# Fitting a minibinder to the strands of an actinomycete secreted protein

The site on this secreted protein from Actinomycetes poses a problem of mixed chemistry. Its strands and loops display a tryptophan and aliphatic side chains among polar and charged groups, so a binder must cover greasy surface while compensating polar atoms for the water they lose.

Target sequence: MTVTGKRARTVITAALAATGAAGLLATTAQPAAAQAVPCVQKIAVVNNGGFTMNFQITTREGALSAATDTYPINQWRLVDLSSTALPEGSDVRPLVHATAGNDELGNVFVSYCTNGQTATYTASGTTLDYQVTLLT

Starting minibinder, 76 residues: MSEKMKKLLEEAKKYRDNDPEAFKKFIKENPEEAKIPYKDKDGEVKPFFFDPDGGSGDATLKEAFDVFIQVVKNAV

Predicted starting complex, target first:
Amino acid sequence: MTVTGKRARTVITAALAATGAAGLLATTAQPAAAQAVPCVQKIAVVNNGGFTMNFQITTREGALSAATDTYPINQWRLVDLSSTALPEGSDVRPLVHATAGNDELGNVFVSYCTNGQTATYTASGTTLDYQVTLLT
Amino acid sequence: MSEKMKKLLEEAKKYRDNDPEAFKKFIKENPEEAKIPYKDKDGEVKPFFFDPDGGSGDATLKEAFDVFIQVVKNAV
Repeated sequence: MTVTGKRARTVITAALAATGAAGLLATTAQPAAAQAVPCVQKIAVVNNGGFTMNFQITTREGALSAATDTYPINQWRLVDLSSTALPEGSDVRPLVHATAGNDELGNVFVSYCTNGQTATYTASGTTLDYQVTLLT
Repeated sequence: MSEKMKKLLEEAKKYRDNDPEAFKKFIKENPEEAKIPYKDKDGEVKPFFFDPDGGSGDATLKEAFDVFIQVVKNAV
């Protein structure tokens, strides 16, 4: 009966296949639109654009980390959220600053927890028309 | 994912389990193998060249490996 945010595991020892309790648990399990975005500790943004950029991490509430240095195409930077002042449990996403161009937010939030995992986004496009997309 | 990318992912996983420094060396010695076809926002497939030294000075080789794996998993 565990709804893990990352994997709906039917710990149902479904090997037991006892769906006979159906009425009560038939609506089990799943994984509702309320399923949490997998939590991560680290955010990386890969520069797949034709420009230089840096980024900050922002929360749903608008808090900001320090910005990374500016880096070119084919490079990446990684921010360990545990080294920021951002609170664990926050929903976060990158805020990317294209040099002489637009700022763009990551297309989705991820939740911050101290688990050592990394979420990677790519920035691709031009300084005036690019997207920052979570790789899944 | 192309057969080239599937093979690259499989090889990278072997290096991760055995020796992360070997992963970095493998990529540097095989730049054509690290040319990762990637779909841009307009749907065009373009090469992305992963630079294992392209992270901040604080990133570990394990962190570089994790980023690489995520990029390769999303290659076309």

Every structure and binding outcome here is computed rather than measured.

## The second strand and the patch around target W76

The first mutant carries F49P in the binder's second strand, where phenylalanine only grazes target N74. Incorporating F49P is predicted to boost affinity over the starting design. Proline packs against target N74, perhaps because its compact ring fits closer and restrains the backbone. This mutant becomes the incumbent, the best design so far and the parent of the next mutant.

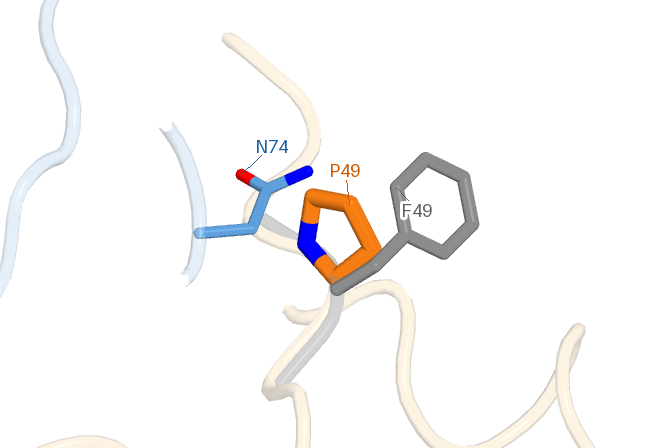
F49P beside target N74, with the old side chain gray, the new one orange and target residues blue. Only one of the repeated predictions is pictured each time, with dashes for its possible hydrogen bonds; the text goes by what most predictions agree on, which may be fewer bonds.

E63I replaces a third-helix glutamate that lies against target K42 and L78 and forms a salt bridge with the lysine. Predicted affinity, with the incumbent as reference, decreases sharply. No reliable bound arrangement emerges. Isoleucine cannot pair with the lysine's charge, a likely cost.

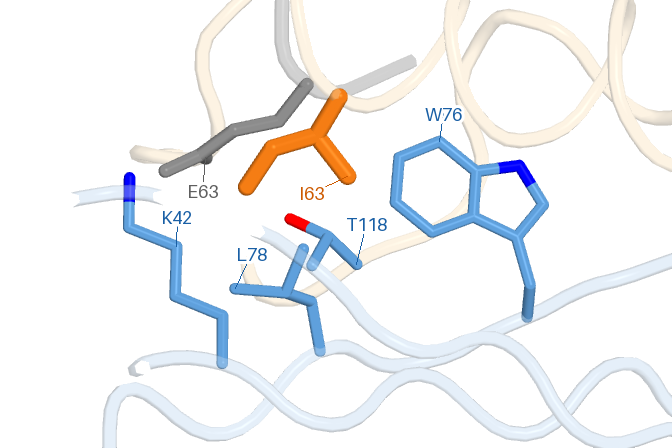
E63I laid onto the earlier design's pose, with target K42, W76, L78 and T118.

F50R changes a binder loop residue that rests on target W76. The modelled variant seems to bind far less strongly than the incumbent. Its placement is uncertain, but a flexible, charged arginine plausibly covers the tryptophan less well than a phenyl ring.

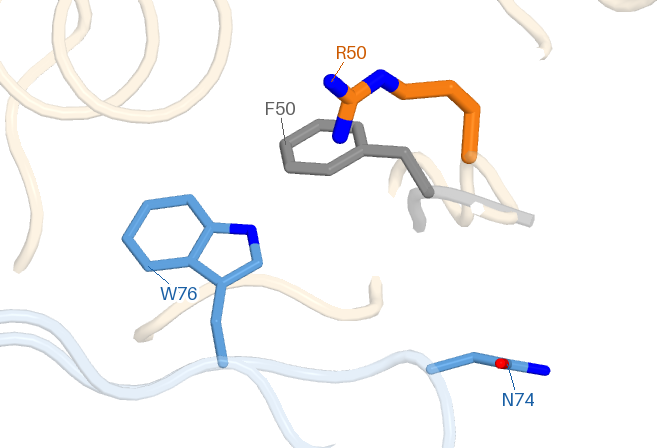
F50R with target N74 and W76.

G55V adds a side chain to a loop glycine that brushes target W76 and R77. Under G55V, the interface is expected to become weaker. Valine makes the same glancing contacts, so these do not explain the result; its branching may strain the loop.

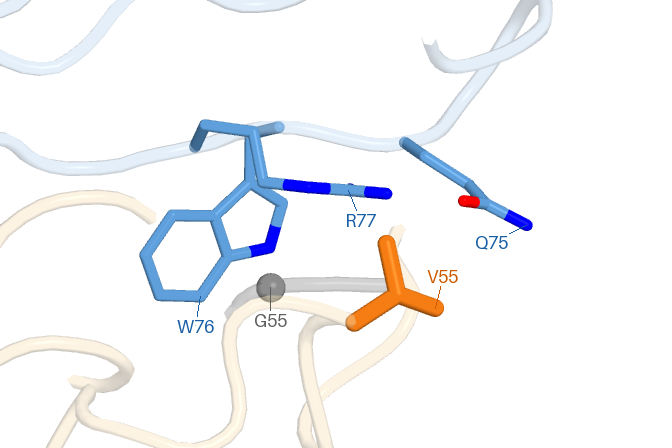
G55V with target Q75, W76 and R77.

## The binder's loops and their neighbours

K41E and F48I come together. Binder K41 reaches from a loop to target D129, Y130 and Q131, pairing with the aspartate, while binder F48, in the second strand, covers target V46 and N48. Put simply, the pair is predicted to make the binder stick much less tightly. The mutant cannot be placed with confidence. Repulsion from target D129 and lost aromatic packing are both plausible, but neither mutation is isolated.

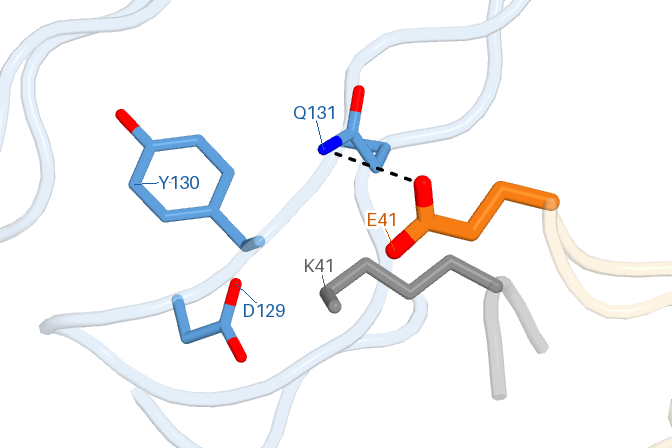
K41E with target D129, Y130 and Q131.

G54Q and S56D share a binder loop. The glycine's backbone hydrogen-bonds to target W76 and R77, and the serine skims both, along with target L78. Incorporating the two is predicted to reduce affinity. Glutamine contacts target Q75 and W76 and bonds to the latter's backbone, while aspartate stays at the fringe. These contacts may be a poor exchange for glycine's backbone bonds, though either mutation could be responsible.

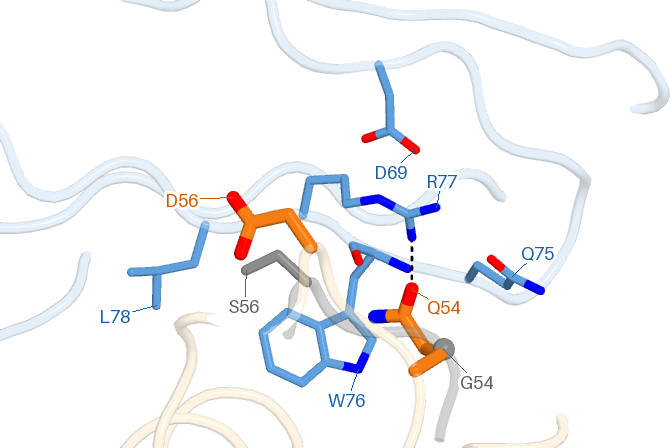
G54Q and S56D with target D69, Q75, W76, R77 and L78.

A64I enlarges a third-helix alanine that touches target W76. Computed affinity increases greatly relative to the incumbent, and A64I is carried forward with F49P. Isoleucine meets the same tryptophan, probably filling the space beside it more fully. Hydrogen bonds also shift: binder Y38 trades target T122 for the target N48 backbone, binder K41 gains a backbone bond to target S124, and binder S56 replaces binder D51 as a backbone partner of the tryptophan.

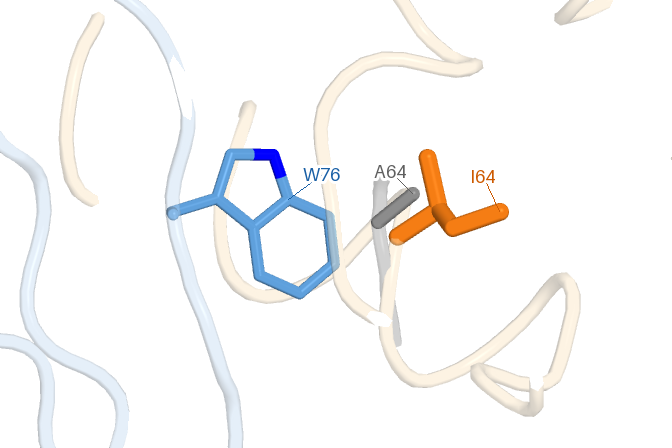
A64I with target W76.

K41R keeps the charge of a lysine that now touches target S124, G125, Y130 and Q131 and pairs with target D129. In the prediction, this variant seems to bind far less strongly than the incumbent. Arginine retains only the salt bridge, and binder Y38 and N74 lose hydrogen bonds. Charge alone appears insufficient, with the broad guanidinium group perhaps fitting poorly here.

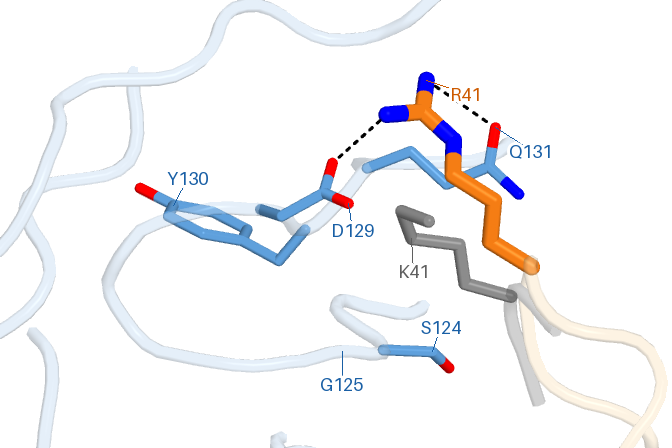
K41R with target S124, G125, D129, Y130 and Q131.

## The binder's strands and third helix

D40S alters a first-strand aspartate in marginal contact with target S124. Under D40S, the modelled interface becomes much weaker. Serine makes no lasting target contact. So small a contact change hardly explains the loss; the aspartate may help shape the loop bearing binder K41.

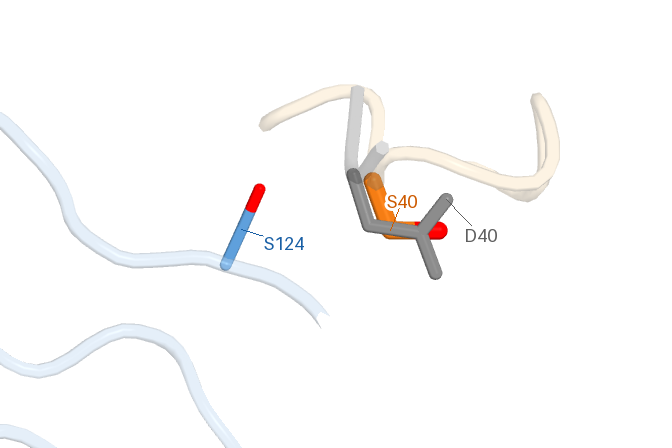
D40S with target S124.

Y38Q replaces a first-strand tyrosine that leans on target N48 and hydrogen-bonds to its backbone. Put simply, Y38Q is expected to make the binder stick far less tightly. Glutamine only grazes target N48 and L135, suggesting that a flexible amide supplies too little nonpolar bulk here.

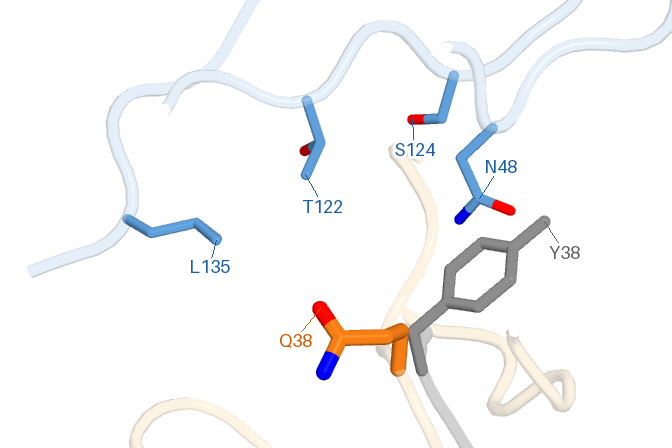
Y38Q with target N48, T122, S124 and L135.

E63D and I64L are conservative third-helix mutations, at residues touching target K42 and L78, and target W76, respectively. Incorporating both is predicted to reduce affinity substantially. The new side chains keep those partners, salt bridge included. Binder K41 loses its bond to target S124, while binder F48, F50 and G54 gain contacts. The contacts offer no clear explanation, and this mutant alone cannot separate the two mutations.

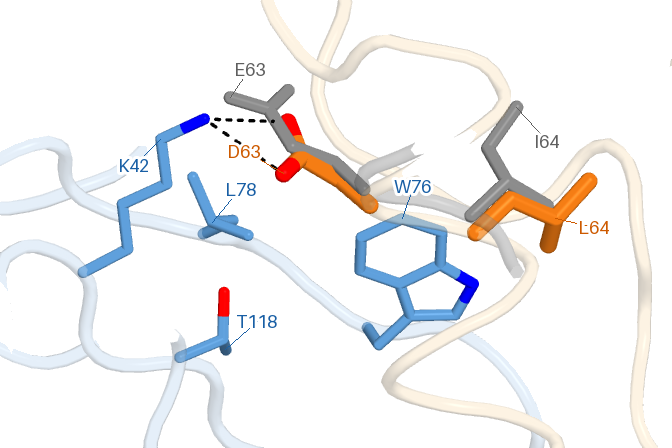
E63D and I64L with target K42, W76, L78 and T118.

F48L removes a second-strand ring that now sits against target V46 and N74. Against the incumbent, computed affinity decreases steeply. Leucine meets target N48 and I73 instead. Despite new binder contacts around target W76 and R77, binder K41 loses its bond to target S124 and its packing with target D129 and Y130. The ring may set the position of this whole edge of the binder.

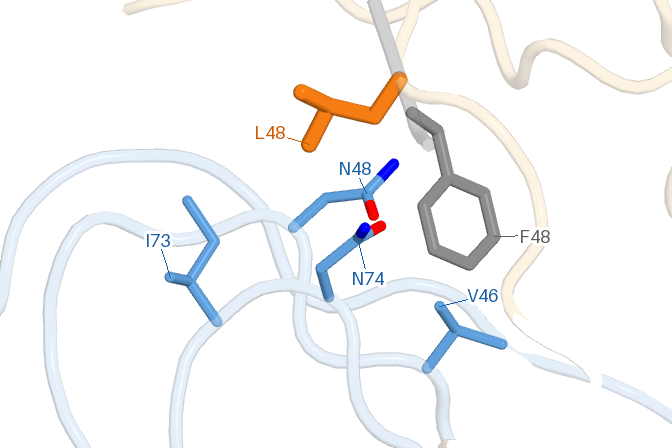
F48L with target V46, N48, I73 and N74.

R16F and Y38L change a first-helix arginine with no persistent target contact and the tyrosine bonded to target N48. The modelled variant seems to bind more strongly than the incumbent, and both mutations are carried forward. Phenylalanine stays off the target and leucine merely brushes target N48 and T122, but binder K46 now lies against target N48 and bonds to the backbones of target N48 and G49. Leucine may make room for that lysine while preserving nonpolar bulk, or phenylalanine may act through the fold; neither can take sole credit.

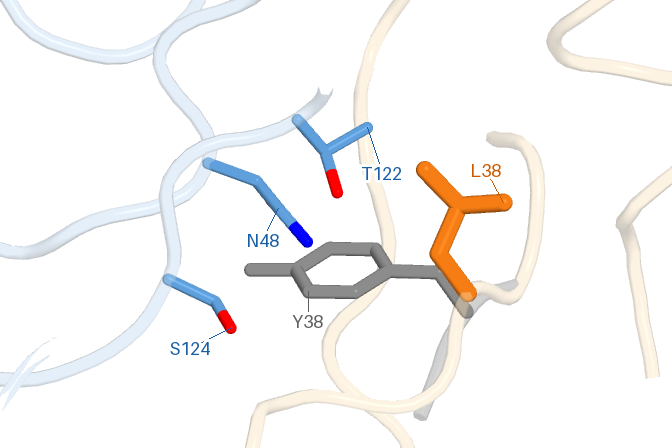
Y38L with target N48, T122 and S124.

P47H replaces a second-strand proline that lightly touches target N48. Under P47H, the predicted interface becomes neither appreciably stronger nor weaker, and the incumbent stays. Histidine finds no steady partner on the target, so this side chain probably contributes little.

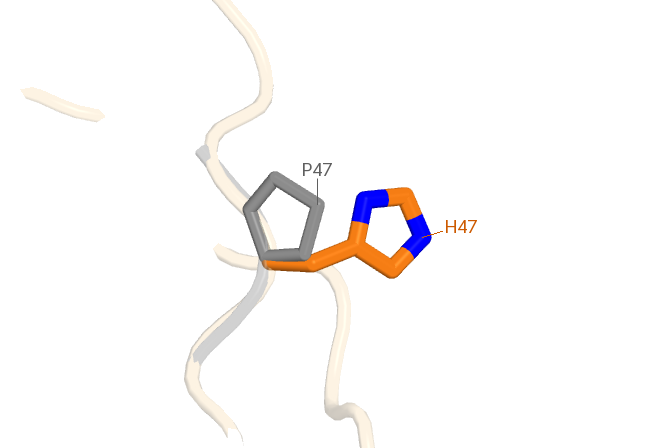
P47H, with no target residue close enough to be drawn.

E63D, now alone, shortens the glutamate that meets target K42 and L78 and lies near the like charge of target D80. Put simply, the binder is predicted to stick about as before, and the incumbent is retained. Aspartate preserves the salt bridge and the leucine contact, so either acid appears to serve. This points to I64L as the likelier cost in the earlier pair, although the background has since changed.

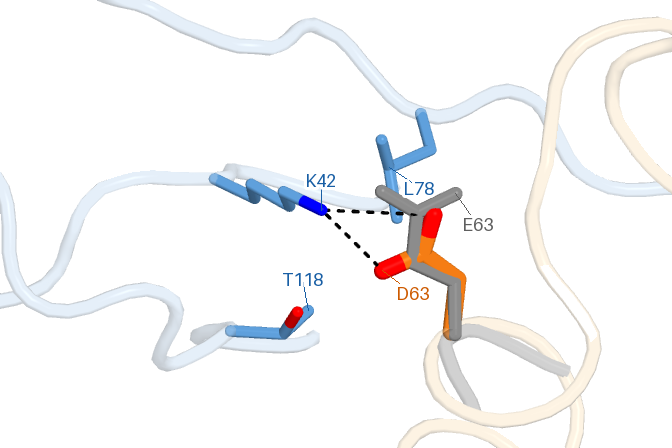
E63D with target K42, L78 and T118.

L38N and E63Y replace the leucine grazing target N48 and T122 and the glutamate paired with target K42. Incorporating them is expected to reduce affinity severely. No dependable complex is obtained. A polar residue at binder position 38 and a missing acid at 63 each echo earlier losses, but their shares are unknown.

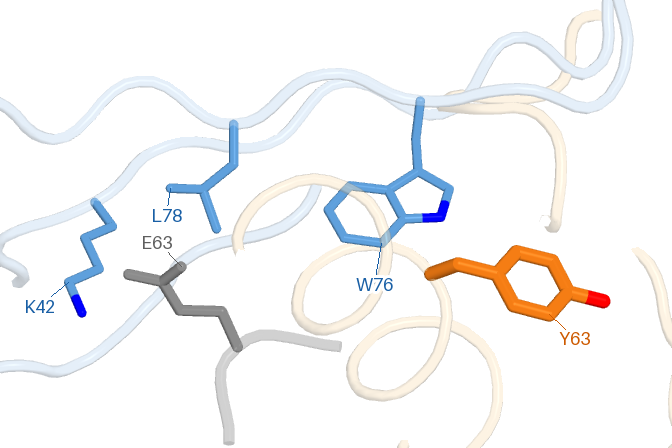
E63Y laid onto the earlier design's pose, with target K42, W76 and L78.

N74L changes the binder's third-helix asparagine, which touches target L135 and hydrogen-bonds to the target T136 backbone. Predicted affinity, with the incumbent as reference, decreases greatly. Leucine keeps the packing but its side chain cannot make that bond, a likely cause. Binder K46 also loses its hold on target N48 and G49.

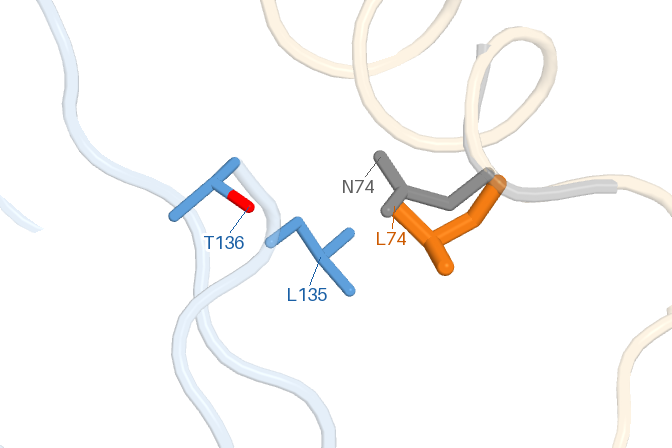
Binder N74L with target L135 and T136.

## The interface as a whole

The best design of the series carries R16F, Y38L, F49P and A64I. Its interface is confidently modelled, and its predicted binding is far better than that of the start.

Final sequence: MSEKMKKLLEEAKKYFDNDPEAFKKFIKENPEEAKIPLKDKDGEVKPFPFDPDGGSGDATLKEIFDVFIQVVKNAV

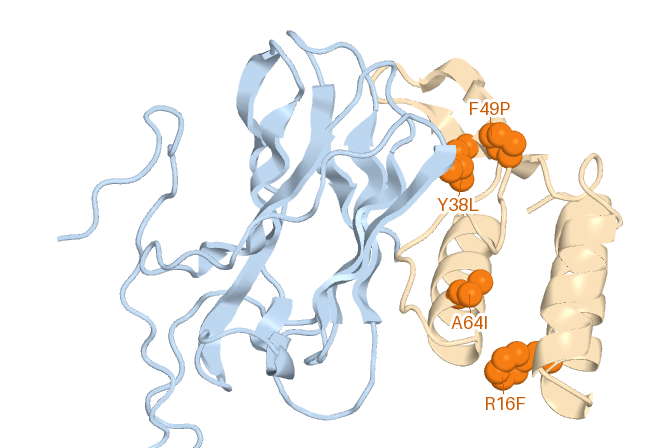
The final complex, with the target pale blue, the binder pale orange and side chains that differ from the start as orange spheres.

The predictions favor nonpolar cover for target W76 from binder F50, I64 and V67, alongside backbone hydrogen bonds from binder G54 and S56. They favor an aromatic ring at binder position 48 over target V46, and proline at binder 49 against target N74. Charge pairs flank this core: lysine at binder 41 for target D129, and either acid at binder 63 for target K42. Binder K46, Q70 and N74 supply polar partners for the target backbone, and leucine suits binder 38, at least alongside F16.

On the binder, the predictions argue against arginine at 41 or 50, leucine at 48 or 74 and probably at 64, amides at 38, loss of the acid at 40 or 63, and added bulk in the glycine-rich loop. In these models, side-chain shape can matter even when charge or hydrophobic character is preserved.